The binder covers a broad, mostly helical surface of a DUF2795 domain-containing protein from Thermoproteota, where leucines and alanines lie among histidines and charged side chains. It is a 65-residue minibinder that lays two helices across this surface.

Target sequence: MPARGISWAAEVLRRLKGVDFPVTKEQLKERLKGMYWRGIPIEELLDKIEKDTFETPAEVLHYLAEAARKVEEEKGLVTHRGISWAALVLKKLKGVDFPVTKEQLKERLKGVTWRGIPIEVILDHIEKDTFETPAELLHEIAVTAKKLEEMGYAREEVELPQA

Starting binder: NNMSPESKQIYAVLQSRIMEYLNFDPGGSEEGERRADEMLRTIDILFDEFQAAVEEDERERRRRQ

Modelled complex:
């Protein structure tokens, strides 16, 4: 049973340490032999990639993530919940220039919630005032939201009844 | 920062895909919106992997103590 929190992407990168690029898909199949994503052999993901040669480990990871998406859709593994909170945030960030302040984000992300907690409430619990990149923002929201959940934050506490 | 080399690399890929999405214009078409949704789903996969890698970094740090 795999350990909780192990990233297959990180393991791919670990297996590619010291490998001379460019590499072919066949070389990748050998290097990544025995790896699985959600029970799907890495070889199956690689077979979904149309290109044969990869110039960098970052390129390998990008195409594997794309292949994982395709396989997830083909096998019906996509959740039935709809759009993720992260995707909603990114949709709202179209046209926003980074770096961005917490106050700008509160206005822009009105109405977006993480498991019922308004993003603006989560933002209030992040110590930094400015975010340099969208990836940084998503990370800080996720970390902070999980901390609030662990502290017993309830949806009713963040949504004031008639003031 | 305290991220492993692997986490740093995943972060860079994730950020690159996010910027690609933010710069993508669907053009008001159903096909364009479908491509945008595909980008977001790939980003979700990379974001989940990034969070998992950071959690592993934290566990490794605790094990050394």
């Amino acid at each position: 049973m795999p350990a909780r929190g192990i990233s297959w992407a990180a393991e791919v990168l670990r297996r590619l340490k010291g490998v001379d690029f460019p590499v072919t898909k066949e070389q990748l199949k050998e290097r990544l032999k025995g790896m699985y994503w959600r029970g799907i052999p890495i070889e199956e993901l690689l077979d979904k990639i149309e290109k044969d040669t990869f110039e960098t480990p970052a390129e390998v990871l990008h195409y594997l993530a794309e292949a994982a998406r395709k396989v997830e859709e083909e096998k019906g593994l996509v959740t039935h919940r709809g759009i993720s909170w992260a995707a909603l945030v990114l949709k709202k960030l179209k046209g926003v220039d980074f770096p961005v302040t917490k106050e700008q984000l509160k206005e822009r992300l009105k109405g977006v919630t993480w498991r019922g907690i308004p993003i603006e409430v989560i933002l209030d619990h992040i110590e930094k005032d400015t975010f340099e990149t969208p990836a940084e923002l998503l990370h800080e929201i996720a970390v902070t939201a999980k901390k609030l959940e662990e502290m017993g934050y309830a949806r009713e506490e963040v949504e004031l009844p008639q003031a | 920062n305290n991220m492993s080399p692997e986490s740093k690399q995943i972060y860079a890929v994730l950020q690159s895909r996010i910027m690609e999405y933010l710069n993508f214009d669907p053009g008001g078409s159903e096909e364009g919106e479908r491509r945008a949704d595909e980008m977001l789903r790939t980003i979700d996969i990379l974001f989940d992997e990034f969070q998992a890698a950071v959690e592993e970094d934290e566990r490794e740090r605790r094990r050394r103590q």

Every structure and every effect on binding here is predicted by computation, and none is measured. Each mutant carries one or two swaps in the binder and is compared with the reference, the best design up to that point.

Problem: What does Ala52Lys, in the second helix, do to binding?

Solution: Predicted affinity increases, and this mutant becomes the reference. Alanine rests against the target's Gly5 and Ser7, while lysine lies along Ile6 and Ser7. The longer side chain may cover this loop better, although binder Arg59 stops packing against target Gly5.

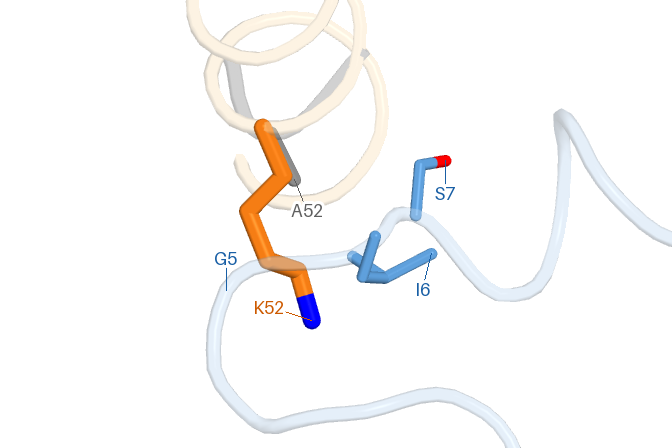
Ala52Lys, with the old side chain in gray, the new one in orange and target Gly5, Ile6 and Ser7 in blue. Throughout, dashed lines are the polar contacts of just the one model drawn; the description keeps to bonds found in a majority of the models.

Problem: How does Ile43Met + Phe50Leu fare, with both swaps in the second helix?

Solution: It ranks far worse and is dropped. In the reference, Ile43 meets target Leu90 and Phe50 meets target His139, but the mutant cannot be placed reliably. Both replacements are hydrophobic, which suggests that shape matters at one or both sites.

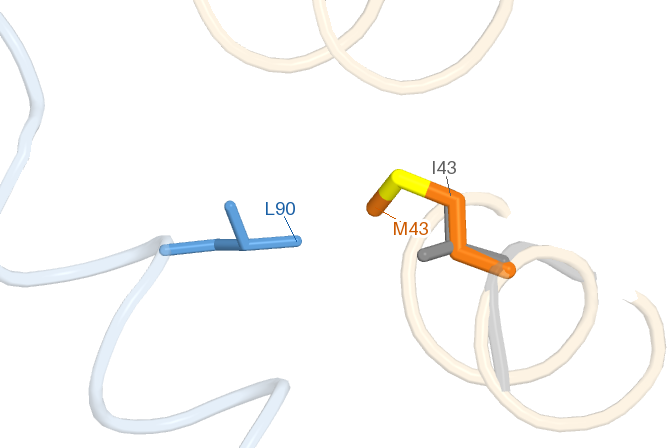
Ile43Met laid onto the reference pose, beside target Leu90.

Problem: Gln15Asn shortens a first-helix amide by one carbon. What follows?

Solution: The swap is predicted to impair binding, so glutamine stays. Both amides touch target Thr133 and Ala135 and hydrogen-bond to the latter's backbone, leaving the decline unexplained.

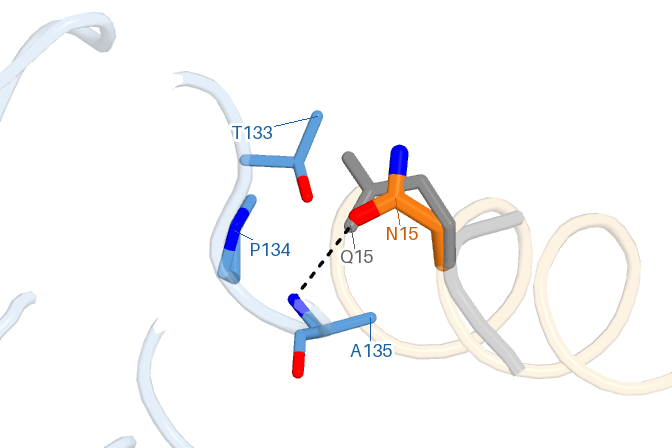
Gln15Asn with target Thr133, Pro134 and Ala135.

Problem: What about a longer, charged residue there, Gln15Arg?

Solution: The ranking hardly moves, and the reference stands. Arginine still touches target Ala135 but gives up the backbone hydrogen bond and the contact with Thr133. Binder Tyr11 also loses its bond to target Thr133, so these bonds appear dispensable here.

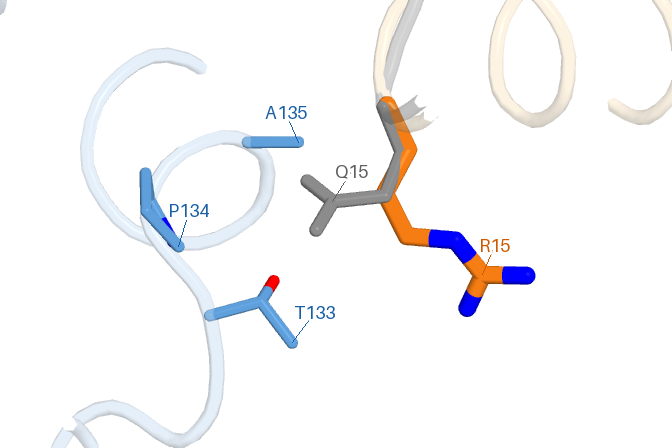
Gln15Arg with target Thr133, Pro134 and Ala135.

Problem: What comes of making a first-helix position hydrophobic with Gln9Ile?

Solution: Predicted affinity is about unchanged, and the swap is not kept. Isoleucine retains glutamine's contact with target Leu13 and adds Ala58, while binder Thr42 stops packing against target Glu66. Gain and loss may cancel.

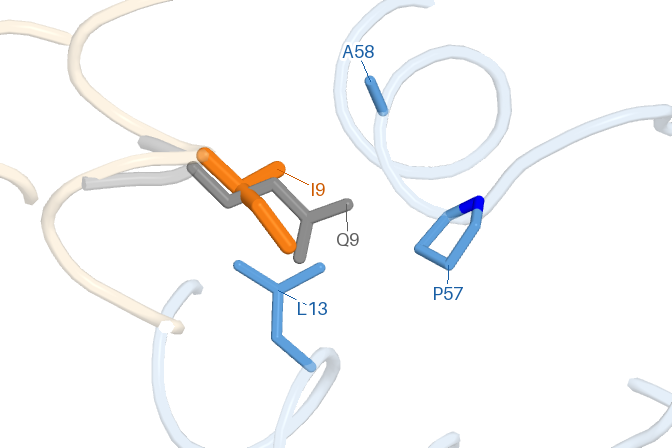
Gln9Ile near target Leu13, Pro57 and Ala58.

Problem: Glu6Ala + Arg41Phe removes a charge from each helix. Where does it rank?

Solution: It scores below the reference and is set aside. Glu6 forms a salt bridge with target Lys17 and lies against Ala10, Leu13 and Arg14; alanine reaches only Ala10. Phe41 stays against target Arg69 but cannot replace arginine's salt bridge to Glu72. Lost charge pairing is a plausible cause, though neither swap is tested alone.

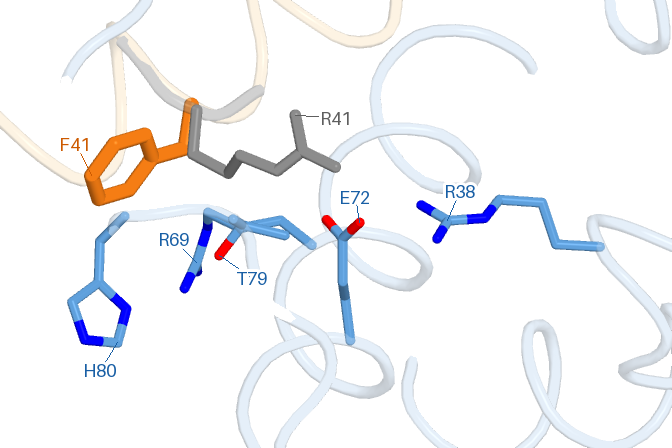
Arg41Phe among target residues including Arg69 and Glu72.

Problem: What is the effect of Glu31Ala + Gln51Glu in the second helix?

Solution: This mutant is expected to be a stronger binder, and both swaps carry forward. Position 31 has no lasting contact with the target in either form. Gln51 only grazes target Ala142, whereas Glu51 hydrogen-bonds to target His139. A carboxylate is a good partner for histidine, but Ala31 may also contribute by favoring the helix.

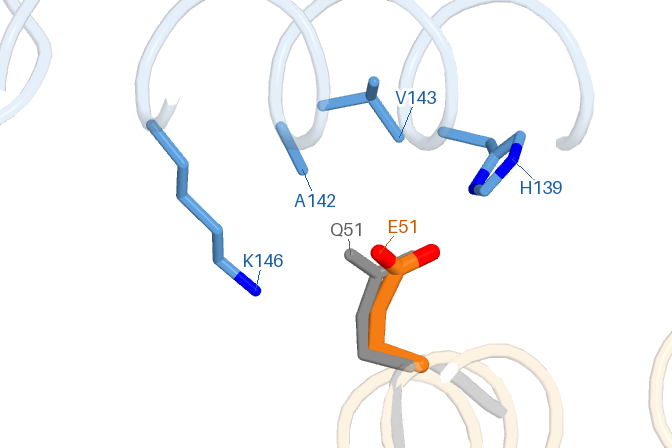
Gln51Glu with target His139, Ala142, Val143 and Lys146.

Problem: How do two second-helix leucines, Phe47Leu + Glu49Leu, compare?

Solution: Predicted affinity decreases, so neither is kept. Leu47 holds on to target Trp85 and Leu138 but lacks the ring's contacts with His139 and Ala142. Leu49 still touches target Trp8 and Ala9, without glutamate's hydrogen bonds to their backbone and to Ser7. Glutamate probably caps the exposed amides at the start of that target helix, which leucine cannot do.

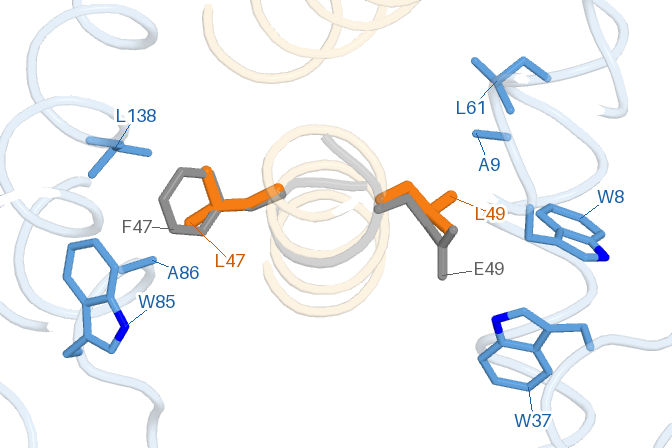
Phe47Leu + Glu49Leu with target residues including Trp8, Ala9, Trp85 and Leu138.

Problem: What happens with Gln9Met + Tyr21Asn, toward opposite ends of the first helix?

Solution: The pair ranks better and gives the new reference. Met9 extends glutamine's contact with target Leu13 to Pro57 and Ala58. Asn21 sheds tyrosine's packing against target Leu90, Lys91 and Lys94, but its backbone still bonds to Lys94. Flexible methionine may fit where branched isoleucine brings no gain, though either swap could be responsible.

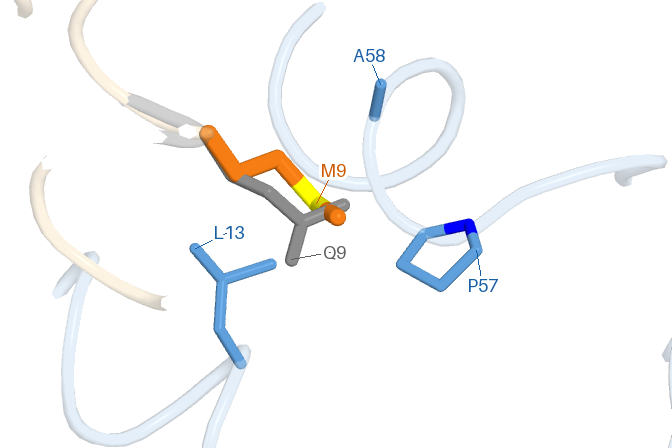
Gln9Met near target Leu13, Pro57 and Ala58.

Problem: Phe24Met + Phe47Trp alters the connecting loop and the second helix. What results?

Solution: Predicted affinity decreases sharply, and the mutant, which has no dependable bound structure, is discarded. Phe24 bonds to target Lys94 through its backbone, as methionine also could. Phe47 sits among target Trp85, Leu138, His139 and Ala142, so crowding by tryptophan seems the likelier cause.

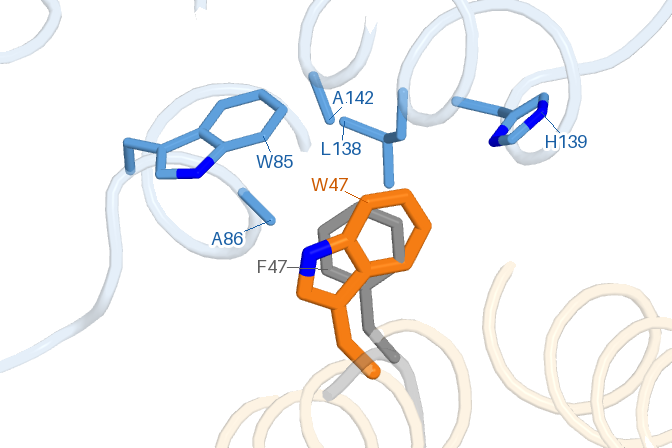
Phe47Trp with target Trp85, Ala86, Leu138, His139 and Ala142.

Problem: And Phe50Arg + Glu55Met, late in the second helix?

Solution: It scores far below the reference and is dropped, with its placement uncertain. The swaps remove the ring against target His139 and the salt bridge to target Lys146. A more positive binder surface near that lysine may be unfavorable too.

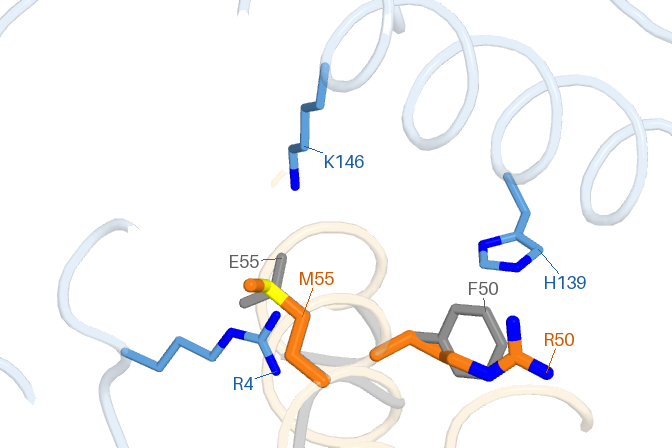
Phe50Arg + Glu55Met laid onto the reference pose, with target Arg4, His139 and Lys146.

Problem: What does Tyr11Gln + Gln15Asn do on neighboring turns of the first helix?

Solution: It is predicted to improve binding and becomes the reference. Gln11 loses tyrosine's hydrogen bond to target Thr133 and only brushes the surface. Asn15 now bonds to that threonine and adds contact with target Pro134. Binder Leu22 leaves target Pro134 for Leu90, Phe98 and a backbone bond with Gly95. Since Gln15Asn alone ranks worse in an earlier reference, its value seems to depend on context, perhaps on tyrosine vacating the threonine.

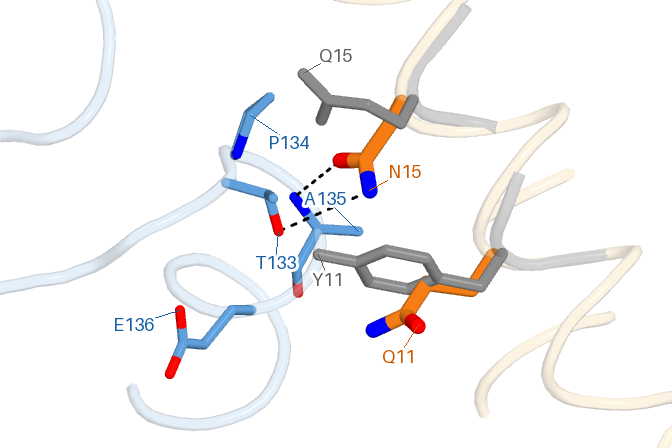
Tyr11Gln + Gln15Asn with target Thr133, Pro134, Ala135 and Glu136.

Problem: Where does the second-helix pair Asp37Arg + Lys52Pro land?

Solution: It ranks far worse, and the reference holds. The salt bridge from Asp37 to target Lys91 disappears, as does the contact from Lys52 to target Ser7, and the binder shifts. Arginine may be repelled by the target's lysine, and proline may distort the helix.

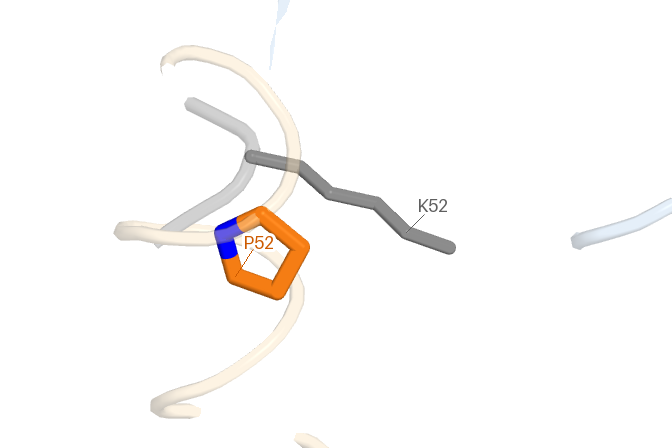
Lys52Pro, with the old binder laid onto the new pose.

Problem: What if two second-helix residues become serine, in Phe47Ser + Ala53Ser?

Solution: A much weaker binder is expected, and it is not kept. Phe47 nestles against target Trp85, Leu138 and His139, while serine scarcely reaches Leu138. Position 53 skims target Ser7 and Ala10 either way, pointing to the missing ring as the probable cause.

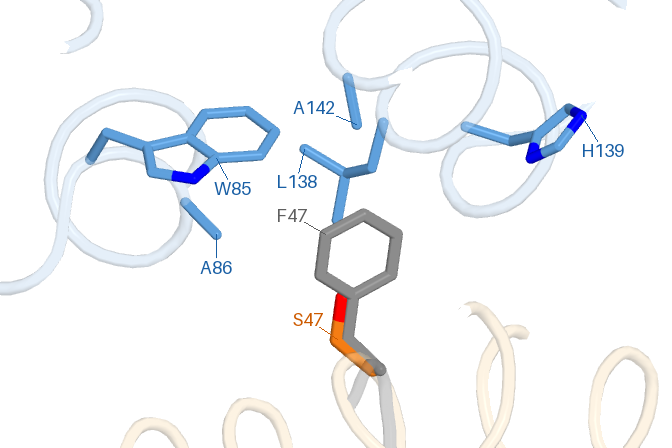
Phe47Ser with target Trp85, Ala86, Leu138, His139 and Ala142.

Problem: Leu40Phe + Glu49Trp adds aromatic rings to the second helix. How does it do?

Solution: It scores far below the reference and is rejected. Trp49 spreads onto target Trp37, Leu61, Leu64, Ala65 and Ala68, but forfeits the hydrogen bonds to Ser7, Trp8 and Ala9. Phe40 loses leucine's contact with target Leu90, and binder Asp37 loses its salt bridge. The wider hydrophobic contact apparently cannot repay these losses.

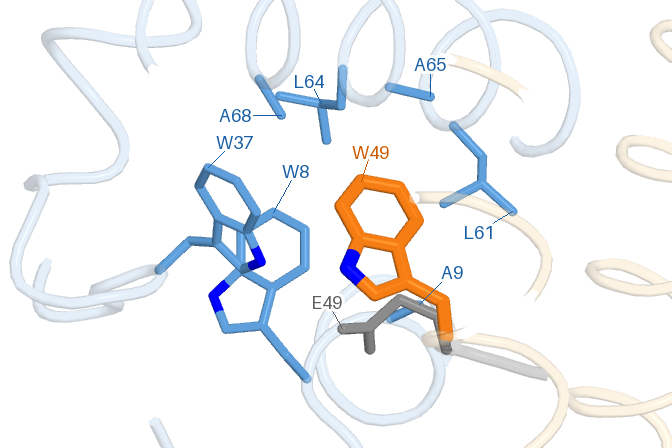
Glu49Trp among target residues including Trp8, Ala9, Trp37 and Leu61.

Problem: What follows from Leu46Ala + Arg59Lys in the same helix?

Solution: The pair is predicted to impair binding severely and is dropped; no trustworthy pose emerges. In the reference, Leu46 covers target Leu61 and Ala65, and Arg59 bonds to the backbone of target Gly5. Alanine may leave a hydrophobic gap, though the lysine could share the blame.

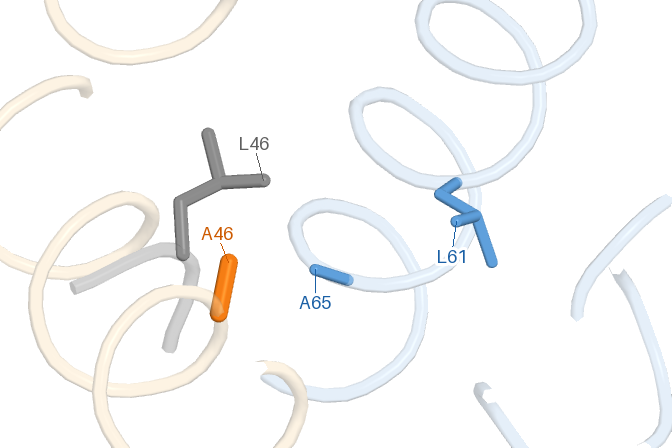
Leu46Ala beside target Leu61 and Ala65.

Problem: Leu14Trp + Phe47Ile puts an aromatic side chain on the first helix and a branched one on the second. What is the result?

Solution: Predicted affinity decreases steeply, and neither swap carries forward. Leu14 touches target Ala135, whereas tryptophan leans on target Leu138. Phe47 fits against target Trp85, Leu138 and His139, but isoleucine only grazes Ala86 and Leu138. The binder also moves, parting its Val13 from target Leu61 and its Asn15 from target Thr133. The result fits a preference for phenylalanine at 47, though the bulky tryptophan may also push the binder out of place.

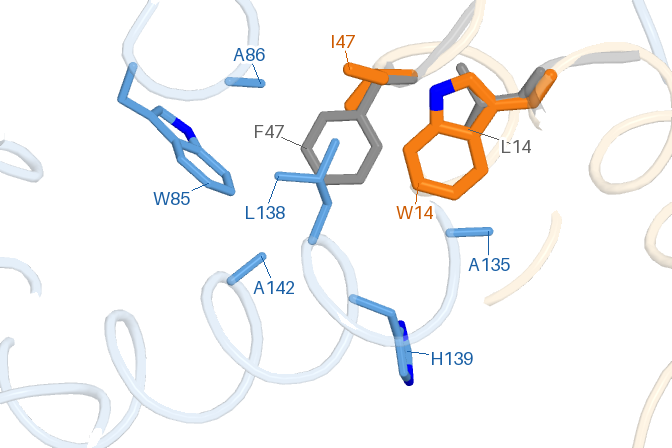
Leu14Trp + Phe47Ile with target Trp85, Ala86, Ala135, Leu138, His139 and Ala142.

Problem: How does Leu46Pro, in the second helix, behave on its own?

Solution: It ranks far worse, so leucine stays. The mutant finds no convincing position on the target. Proline probably cannot cover target Leu61 and Ala65 as leucine does, and it lacks the amide hydrogen needed within a helix.

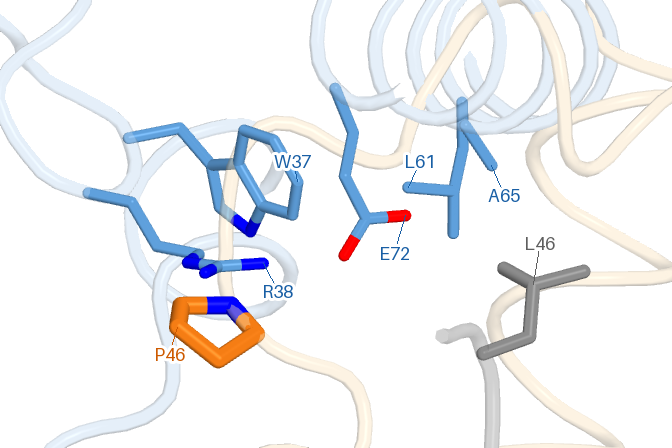
Leu46Pro laid onto the reference pose, near target residues including Leu61 and Ala65.

Problem: What does Ile10Met + Lys52Leu, one swap per helix, bring?

Solution: It scores about level with the reference and is not adopted. Met10 keeps target Ala9, Ala10 and Leu13 but loses Leu61, while Leu52 keeps target Ser7 and adds Gly5. Some packing elsewhere lapses, including binder Phe47 against target His139, yet the interface seems to absorb the exchange.

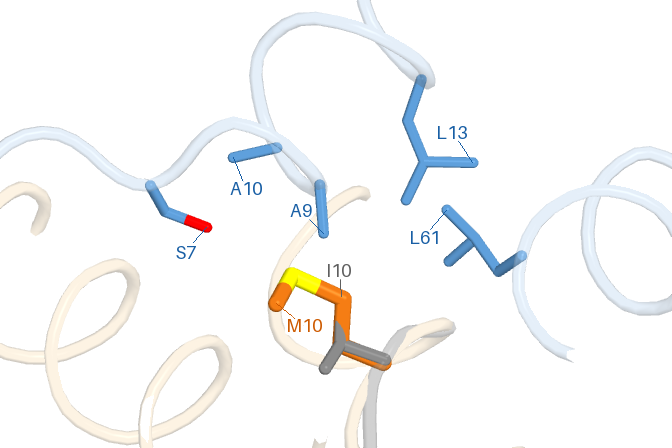
Ile10Met with target Ser7, Ala9, Ala10, Leu13 and Leu61.

The best design overall is Gln9Met + Tyr11Gln + Gln15Asn + Tyr21Asn + Glu31Ala + Gln51Glu + Ala52Lys. It ranks far better than the start, and its interface is predicted with confidence.

Final binder: NNMSPESKMIQAVLNSRIMENLNFDPGGSEAGERRADEMLRTIDILFDEFEKAVEEDERERRRRQ

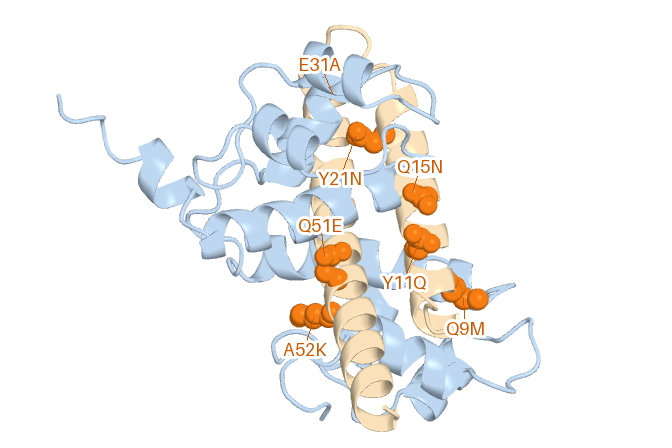
The final complex, with the target pale blue, the binder pale orange and side chains that differ from the start as orange spheres.

The predictions favor a second helix with closely fitted hydrophobic side chains: Leu46 against target Leu61 and Ala65, and Phe47 against target Trp85, Leu138 and His139. Binder Leu40, Ile43 and Phe50 probably support them. Among polar groups, the predictions favor Glu49 at the target's Ser7 to Ala9, Glu51 at its His139, and the acids Asp37 and Glu55 opposite its Lys91 and Lys146. Lysine outranks alanine at binder position 52. On the first helix, the preferred arrangement has methionine at 9 over target Leu13, Pro57 and Ala58, and asparagine at 15, accompanied by glutamine at 11, beside target Thr133.

Most of this evidence comes from paired swaps, so individual roles remain inferences. With that caution, the predictions argue against prolines in the second helix, shrinking Leu46, resizing Phe47, removing salt-bridging charges, and trading the hydrogen bonds of Glu49 for hydrophobic bulk.